Antibody Fv variants against a bacterial metallopeptidase family protein

The target was a bacterial protein of the metallopeptidase family, possibly a single domain of it. Its site was largely helical, with a lysine-rich stretch lying beside a hydrophobic patch.

Target sequence: MDMVIFESLIEDAIERIPKKFKKILEKENIKLLAREKTPDAIHDKFKNSIVFGVFIGVPHNKRSIFNIQSEPTRIELYKESFEQVFKKEEEIETQIVKTVIHEIGHYFGFSEEELRHYRV

Starting Fv sequence: VH: QVQLVQSGAEVKKPGASVKVSCKASGYTNEYSILNWMRQAPGQGLEWMGWILIGYGPATYADKFQGRVTFTLDTSISTAYMELSRLRSDDTAVYYCARFVEDEEKNASYLIWGQGTLVTVSS VL: DVVMTQSPLSLPVTLGQPASISCRSSQSLLDSSGEDWLHWYLQKPGQSPQLLIYENSNRFSGVPDRFSGSGSGTDFTLKISRVEAEDVGVYYCMQTKQDPLTFGQGTKLEIK

Modelled complex:
């Protein structure tokens, strides 16, 4: 799909997450960024899985004056990863919702292991 | 309209655990934050934490960290709160409370269960 | 933690007269979108809390228009224009802007 369409699905997906989480994204200035492909460094780190998105930044439970962030806190979403698994835009939108919620879990400092335990 | 129905009152001894259920009925959001609160007799309300319905991660208030666990059984639309190593000062009415979104007003609010009295014998 | 302070803690009122309850927070409850994460509840004896006002200005469905919320940031007021017998109970303000969720101490409204 076109990147503009993917960005539209991200906007639609944001409306489906709990308001408290939408407010966290706004309050903490967490940007949602669409990317064409998963970066090689991330792909190499997670070789046996498709990576839909990643949280980049200092987790909430580790924030202090000594953890000064030089780049914006963000969630990156990888269009090709969604396209590899799903054909329908509705399915991609739903997976974007799940991915954003999962990555907000990382903002709270939960590990991948903890988040996997709660996956449906 | 969402309704939350909790399990019945319980009497426990110090050192035991209690597991309170909270069943959602009616139309519910796919992803919603469910809070747990308690109110000791004659006292105000105290937040214990929340769990994300539909996904499952939980956050616990510092006071309860290590003693409380929130879980979900999505097959029966039910959430659970388990509090361990009970003390007499854990005697309270325990509430589940779920955020509901008001899209028209761009706002959210809590809908509360009826409460579950847990009495810890001293 | 956000400390919520209500006044008065006891509020005897004559039927038909106005009532006013103050709630102050130790931190601003106003977000960058201009929304106050402050809510008002009534707890009648033996009952769970009943929502009156959510996000300071929104009256919950079925709540009479004699109830209104005002203020912003750190200072909030619940007003009852004419108190009725069914208004007896304990009123709580609650904030949901940050964890832990915190409540005022409660204001017990009684009919004189």
């Amino acid at each position: 799909m076109d990147m503009v369409i993917f960005e539209s699905l991200i906007e639609d997906a944001i409306e489906r997450i709990p308001k408290k989480f939408k407010k966290i994204l706004e309050k903490e200035n967490i940007k949602l960024l669409a990317r064409e492909k998963t970066p090689d460094a991330i792909h190499d780190k997670f070789k046996n899985s498709i990576v839909f998105g990643v949280f980049i930044g200092v987790p909430h439970n580790k924030r202090s004056i000594f953890n000064i962030q030089s780049e914006p806190t963000r969630i990156e979403l990888y269009k090709e990863s969604f396209e590899q698994v799903f054909k329908k835009e509705e399915e991609i939108e739903t997976q974007i919702v799940k991915t954003v919620i999962h990555e907000i879990g990382h903002y709270f400092g939960f590990s991948e292991e903890e988040l996997r335990h709660y996956r449906v | 309209q969402v309704q939350l129905v909790q399990s019945g009152a319980e009497v426990k001894k110090p050192g035991a655990s209690v597991k309170v259920s909270c069943k959602a009925s009616g139309y519910t959001n796919e992803y919603s934050i469910l809070n747990w609160m308690r109110q000791a007799p004659g006292q105000g309300l105290e937040w214990m934490g929340w769990i994300l319905i539909g996904y499952g991660p939980a956050t616990y208030a510092d006071k309860f960290q290590g003693r409380v666990t929130f879980t979900l059984d999505t097959s029966i639309s039910t959430a659970y709160m388990e509090l361990s190593r009970l003390r007499s000062d854990d005697t309270a009415v325990y509430y589940c409370a779920r955020f509901v979104e008001d899209e028209e007003k761009n706002a959210s609010y809590l809908i509360w269960g009826q409460g579950t009295l847990v009495t810890v014998s001293s | 933690d956000v400390v919520m302070t209500q006044s008065p803690l006891s509020l005897p009122v004559t039927l038909g007269q106005p009532a006013s309850i103050s709630c102050r927070s130790s931190q601003s409850l106003l977000d960058s979108s201009g929304e106050d994460w402050l809510h008002w509840y009534l707890q009648k004896p033996g009952q769970s809390p009943q929502l009156l006002i959510y996000e300071n200005s929104n009256r919950f469905s079925g709540v009479p228009d004699r109830f209104s919320g005002s203020g912003s940031g750190t200072d909030f007021t619940l007003k009852i224009s004419r108190v009725e017998a069914e208004d007896v109970g304990v009123y709580y303000c609650m904030q949901t802007k940050q964890d832990p969720l915190t409540f005022g101490q409660g204001t017990k409204l009684e009919i004189k």

All structures and binding outcomes were computational estimates, and none was measured. Numbering runs sequentially along each chain and follows no antibody scheme. Binder residues are labelled heavy or light, and unlabelled residues belong to the target. The starting design served as the first running best.

Trial 1. Light W37Y replaced a framework tryptophan that rested against target K23. Following this edit, predicted binding was reduced, and the tryptophan was retained. The variant could not be placed reliably on the target. The smaller ring may have given up contact with the lysine without adding a compensating attraction.

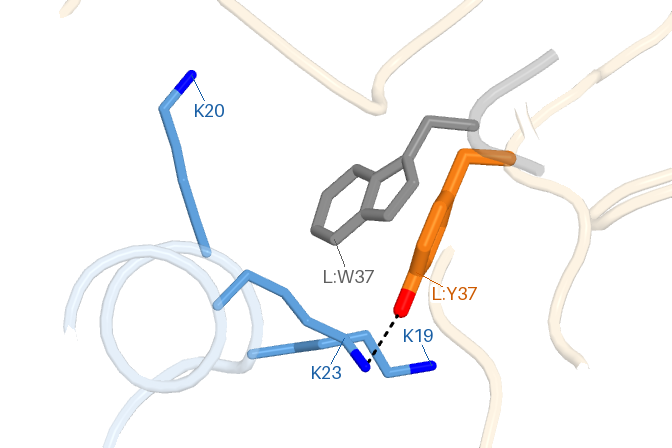
Light W37Y with target K19, K20 and K23, showing the old side chain in gray, the new one in orange and target residues in blue. Dashes in these pictures mark polar contacts in a single prediction; the text follows the consensus of the predictions, so the two can differ.

Trial 2. Heavy L52I, heavy G56H and light L101F were combined. Heavy L52 lay against target F21 and I101, while heavy G56 grazed Y118 and light L101 grazed K20. As a result of these edits, much predicted affinity was lost, and none was kept. No dependable pose emerged. Altered branching or the two added rings could have crowded the interface, but their effects were not separated.

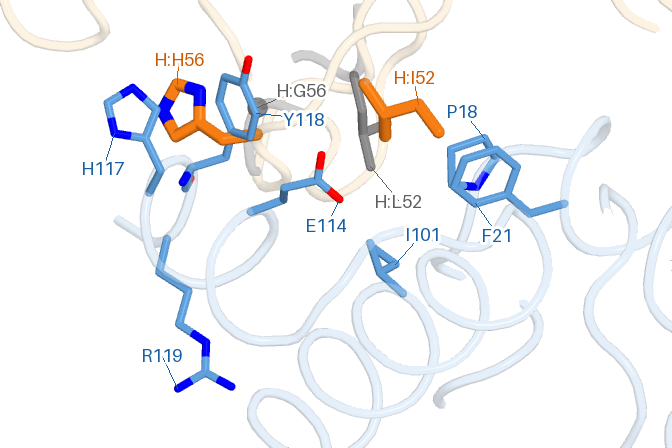
Heavy L52I and heavy G56H, laid onto the earlier pose, with target residues including F21, I101 and Y118.

Trial 3. Heavy E30L replaced a CDR-H1 glutamate that formed a salt bridge with target R16. What this edit did was reduce predicted binding sharply, and it was dropped. Although the new contacts were uncertain, leucine cannot pair with arginine's charge, so loss of the bridge was the likely cause.

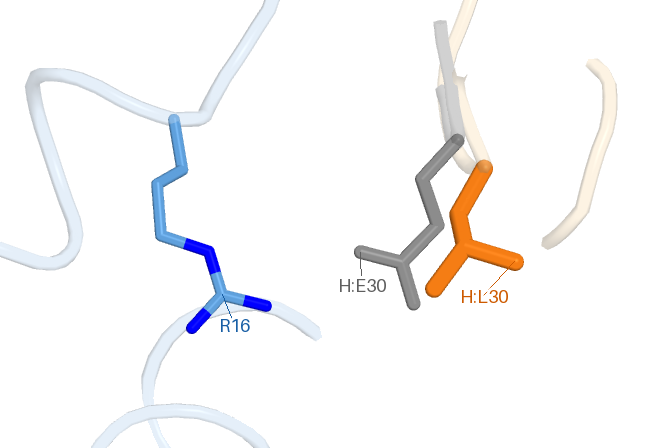
Heavy E30L with target R16.

Trial 4. Heavy W50E, heavy G56I and heavy E101I were made together. Heavy W50 contacted target F21 and F108, heavy G56 brushed Y118, and heavy E101 lay along K19 and hydrogen-bonded to its backbone. Following these edits, modelled binding was greatly reduced, and the set was discarded. No reliable placement was found. A charge among aromatic rings and the removal of a hydrogen-bond acceptor were both plausible costs, though neither was isolated.

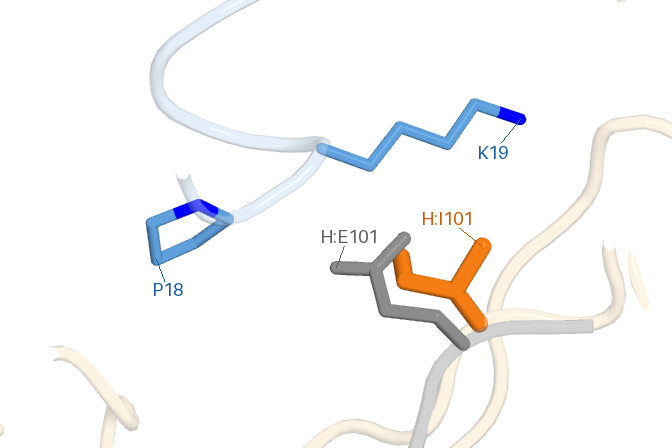
Heavy E101I, laid onto the earlier pose, with target P18 and K19.

Trial 5. The edits were heavy Y31E, heavy A58P and light E35R. Heavy Y31 covered target P18, V97 and I101, heavy A58 skimmed F110 and Y118, and light E35 formed salt bridges with K19 and K23. As a result of the combination, computed affinity fell steeply, and the running best stood. The pose was unresolved. An acid on a nonpolar surface, a proline constraining the backbone or an arginine facing lysines could each have contributed.

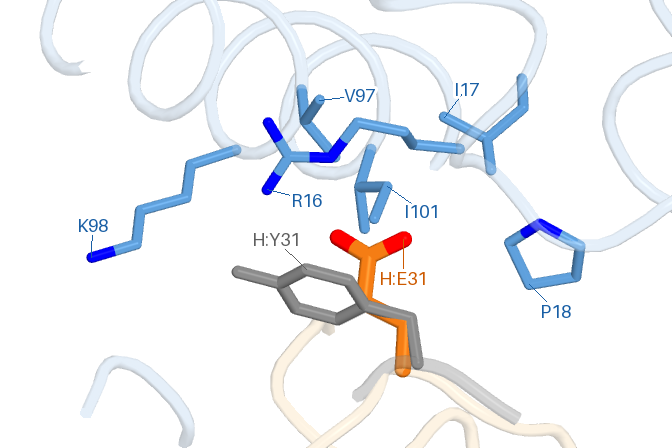
Heavy Y31E, laid onto the earlier pose, with target residues including P18, V97 and I101.

Trial 6. Heavy E101D shortened the CDR-H3 acid that touched target K19 and hydrogen-bonded to its backbone. The edit essentially left predicted binding as it was and was not adopted. Aspartate made both of the same contacts, suggesting that a carboxylate of either length could serve here.

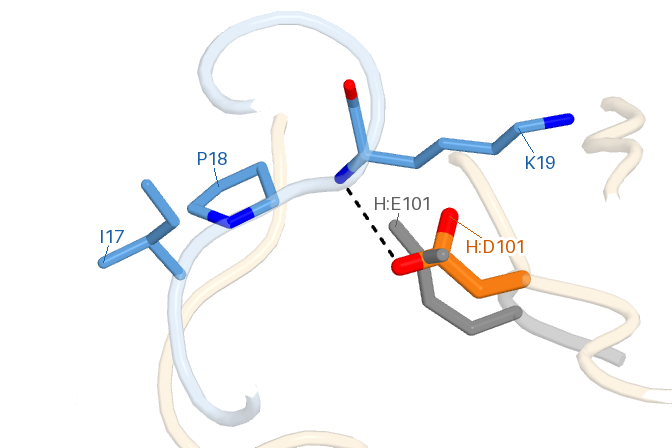
Heavy E101D with target I17, P18 and K19.

Trial 7. Light S33R replaced a CDR-L1 serine that hydrogen-bonded to target K23 and E26. Following this edit, predicted binding was much weaker, and serine stayed. The model gave no trustworthy pose. Arginine might in principle have paired with E26, but its bulk and positive charge probably fitted poorly beside K23.

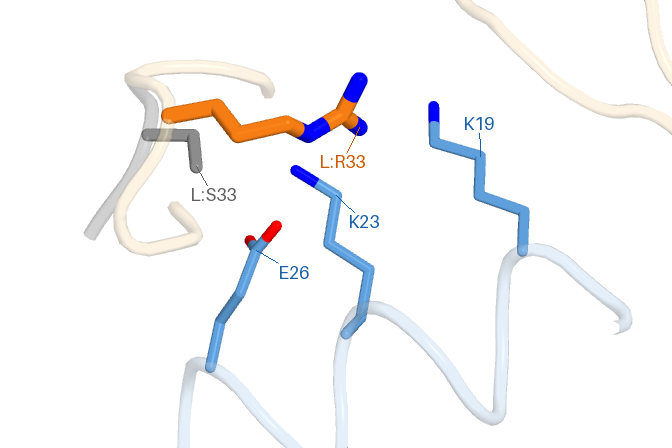
Light S33R, laid onto the earlier pose, with target K19, K23 and E26.

Trial 8. Heavy N106E, heavy S108Y and light W37D were combined. The backbone of heavy N106 hydrogen-bonded to target K19, heavy S108 lightly touched that lysine, and light W37 leaned on K23. As a result of these edits, expected affinity dropped substantially, and the set was rejected. The contacts could not be assigned. Tyrosine may have crowded K19, but no single edit could be blamed.

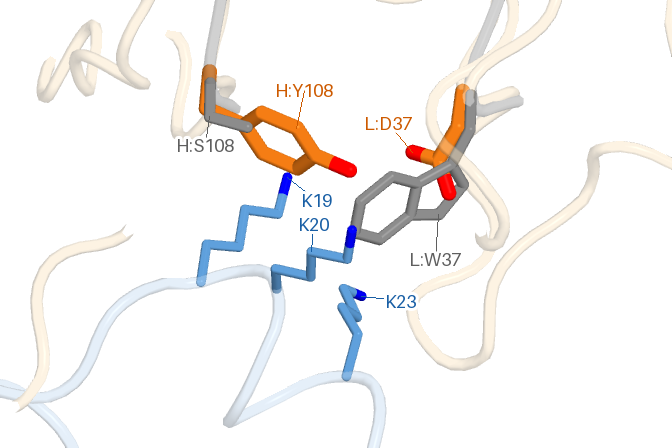
Heavy S108Y and light W37D, laid onto the earlier pose, with target K19, K20 and K23.

Trial 9. Light L101I altered a CDR-L3 leucine in marginal contact with target K20. What the edit did was leave modelled binding about the same, so leucine remained. Isoleucine made no consistent target contact. Elsewhere, heavy Y55 gained contact with L115 and heavy I33 lost it with F21. The position appeared peripheral enough to tolerate a conservative exchange.

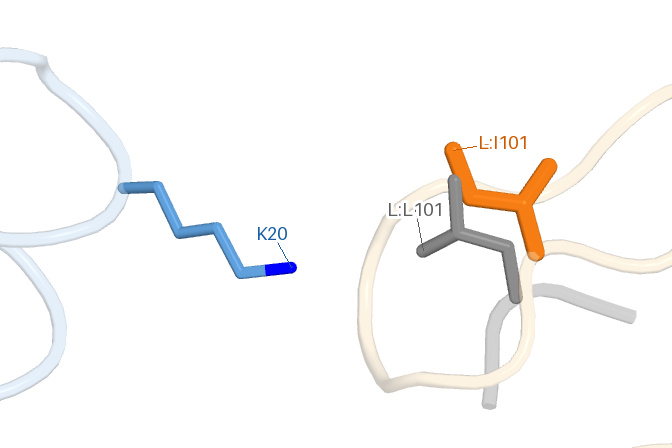
Light L101I with target K20.

Trial 10. Heavy T59N replaced a CDR-H2 threonine that just reached target F110. Following this edit, computed binding was reduced, and threonine was kept. The variant's placement was uncertain. Asparagine is more polar and lacks threonine's methyl group, which may have made it a poorer neighbour for the phenyl ring.

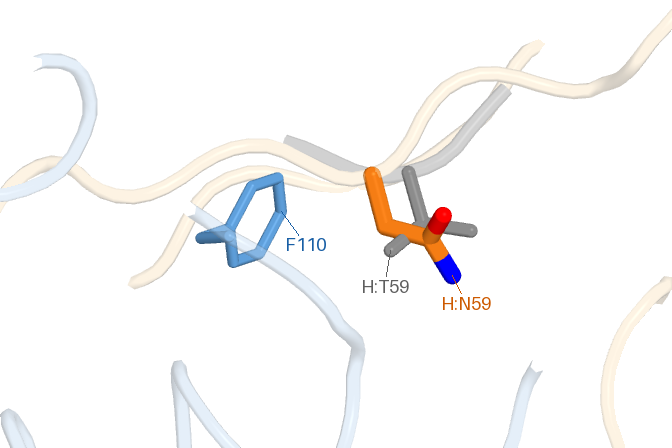
Heavy T59N with target F110.

Trial 11. Heavy Y55F removed the hydroxyl from a CDR-H2 tyrosine that sat against target I101, H102 and R119 and hydrogen-bonded to H102. As a result of this edit, predicted affinity was gained, and the variant became the running best. Phenylalanine kept I101 and met K98 and V120 in place of the other partners. Without a hydroxyl to satisfy, the ring presumably settled more favorably among nonpolar side chains and the lysine's hydrocarbon stem.

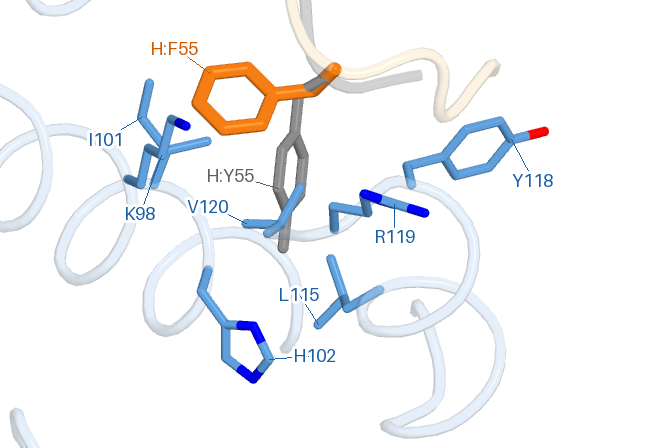
Heavy Y55F with target residues including K98, I101, H102, R119 and V120.

Trial 12. Heavy F99E, light E35N and light W37D were made together. Heavy F99 had no persistent target contact, light E35 formed salt bridges with K19 and K23, and light W37 now rested against both lysines. What these edits did was boost predicted binding, and all three were carried forward.

Light D37 formed a salt bridge with K23, light N35 had no stable partner, and heavy E99 lightly touched P18, K19 and K20. Heavy S108 gained contact with K19, and heavy N106 exchanged its backbone hydrogen bond to K19 for another with that residue. Heavy F55 lost V120, and light S33 lost its bond to K23. Replacing two aromatic residues with acids plausibly suited this basic stretch, although credit could not be divided. Light W37D had also been part of the unfavorable set in trial 8, so the accompanying edits appeared to matter.

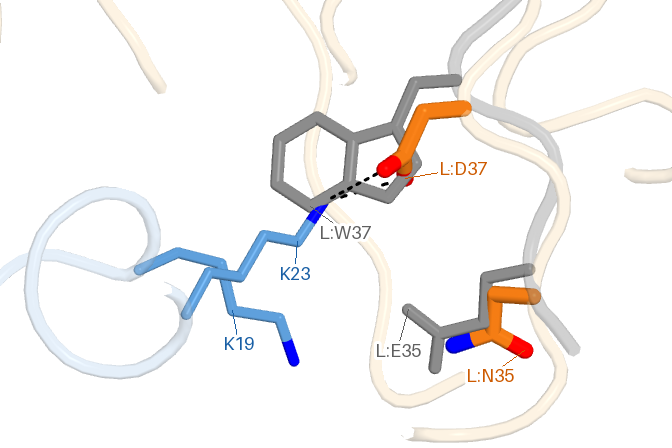
Light W37D and light E35N with target K19 and K23.

Trial 13. Heavy S32K replaced a CDR-H1 serine that grazed target P18. Following this edit, modelled binding was reduced, and the running best was unchanged. The lysine found no steady partner. Heavy Y31 gained contact with K98 and light E55 a salt bridge with K19, while heavy I33 lost F21 and heavy N106 lost its hydrogen bond to K19. The cost may have come from these shifts or from added positive charge near a basic surface.

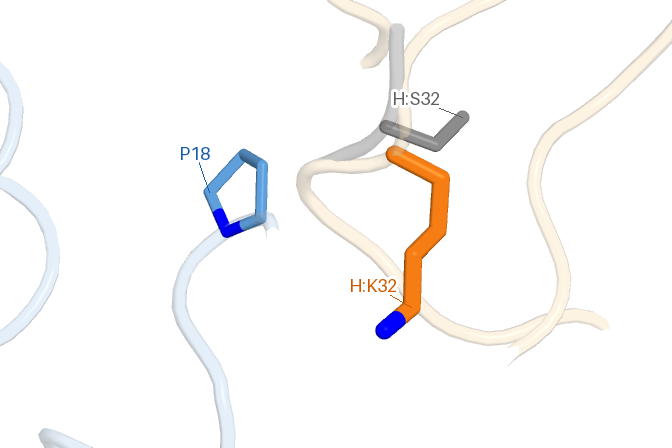
Heavy S32K with target P18.

Trial 14. Heavy I33Y replaced a CDR-H1 isoleucine nestled against target P18, K20 and F21. As a result of this edit, a large loss of affinity was predicted, and isoleucine stayed. No credible pose was obtained. The space probably suited a compact aliphatic side chain better than a long ring with a polar tip.

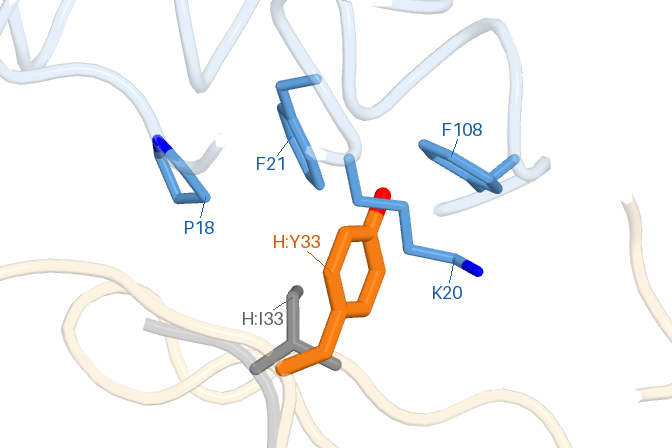
Heavy I33Y, laid onto the earlier pose, with target P18, K20, F21 and F108.

Trial 15. Light K97W replaced a CDR-L3 lysine that had no consistent target contact. Its effect was to strengthen predicted binding, and it joined the running best. Tryptophan lay against target K27 and made a backbone hydrogen bond with it. Heavy F55 regained V120, although heavy Y31 lost I101, and light D31 lost its salt bridge with K23 and sat near the like-charged E26. The ring's broad contact and the removal of a positive charge near the target's lysines probably outweighed those costs.

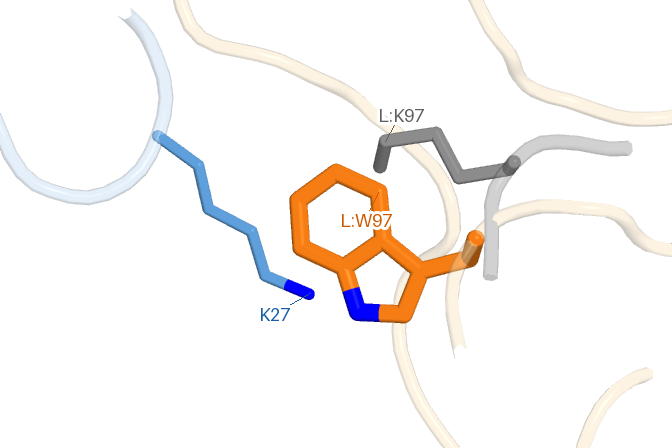
Light K97W with target K27.

Trial 16. Heavy Y31F, heavy P57I and heavy A58R were combined. Heavy Y31 contacted target P18 and V97, heavy P57 lay on F110 and Y118, and heavy A58 brushed F110. Following these edits, predicted binding was greatly reduced, and none was kept.

Heavy F31 held the same partners, heavy I57 met L115, Y118 and V120, and heavy R58 lay against Y118. Heavy L52 gained contact with I101, heavy N106 a backbone hydrogen bond to K19, and light D31 a salt bridge with K23. However, heavy I33 lost P18 and F21, and heavy W50 lost F108. Disturbed central packing may have outweighed the gains, though the responsible edit was not identified.

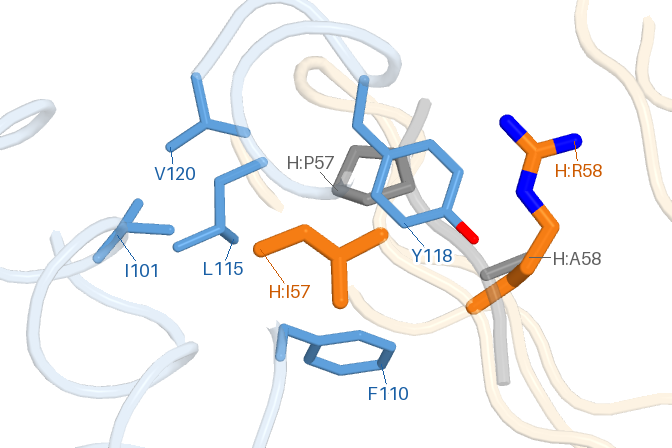
Heavy P57I and heavy A58R with target I101, F110, L115, Y118 and V120.

The best design overall came from trial 15 and carried heavy Y55F, heavy F99E, light E35N, light W37D and light K97W. Its predicted binding was far better than that of the start, and its interface was modelled with confidence.

Final Fv sequence: VH: QVQLVQSGAEVKKPGASVKVSCKASGYTNEYSILNWMRQAPGQGLEWMGWILIGFGPATYADKFQGRVTFTLDTSISTAYMELSRLRSDDTAVYYCAREVEDEEKNASYLIWGQGTLVTVSS VL: DVVMTQSPLSLPVTLGQPASISCRSSQSLLDSSGNDDLHWYLQKPGQSPQLLIYENSNRFSGVPDRFSGSGSGTDFTLKISRVEAEDVGVYYCMQTWQDPLTFGQGTKLEIK

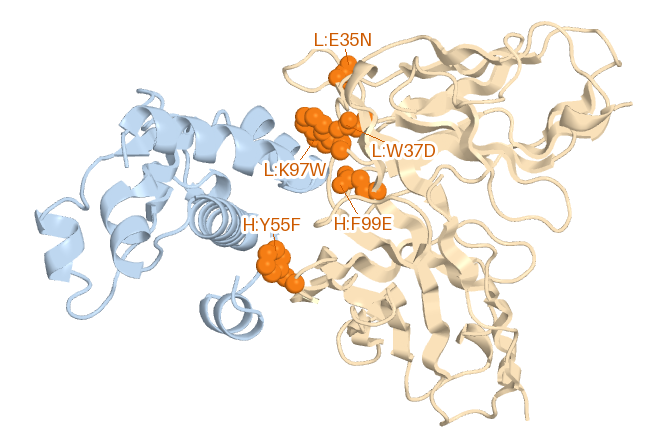
The whole final complex, with the target in pale blue, the binder in pale orange and side chains that differ from the start as orange spheres.

On the hydrophobic patch, the predictions favored close nonpolar packing. This came from a compact heavy I33 against target P18 and F21, an aromatic heavy W50 against F21, F108 and F110, and a hydroxyl-free heavy F55 against K98, I101 and V120. Heavy Y31, heavy P57 and heavy T59 covered the surrounding surface.

Along the basic stretch, the predictions favored acids and small polar residues. Heavy E30 paired with target R16, heavy E101 with K22, light D99 with K20, and light D37 and light E55 with K23. Heavy E99 and heavy E101 hydrogen-bonded to the backbone around K19, and aspartate served about equally at the latter position. Light S33 bonded to E26, and a large ring at light 97 covered K27. The predictions argued against removing the acid at heavy 30, placing positive charge at heavy 32 or light 33, putting a bulky ring at heavy 33, or making heavy 59 more polar.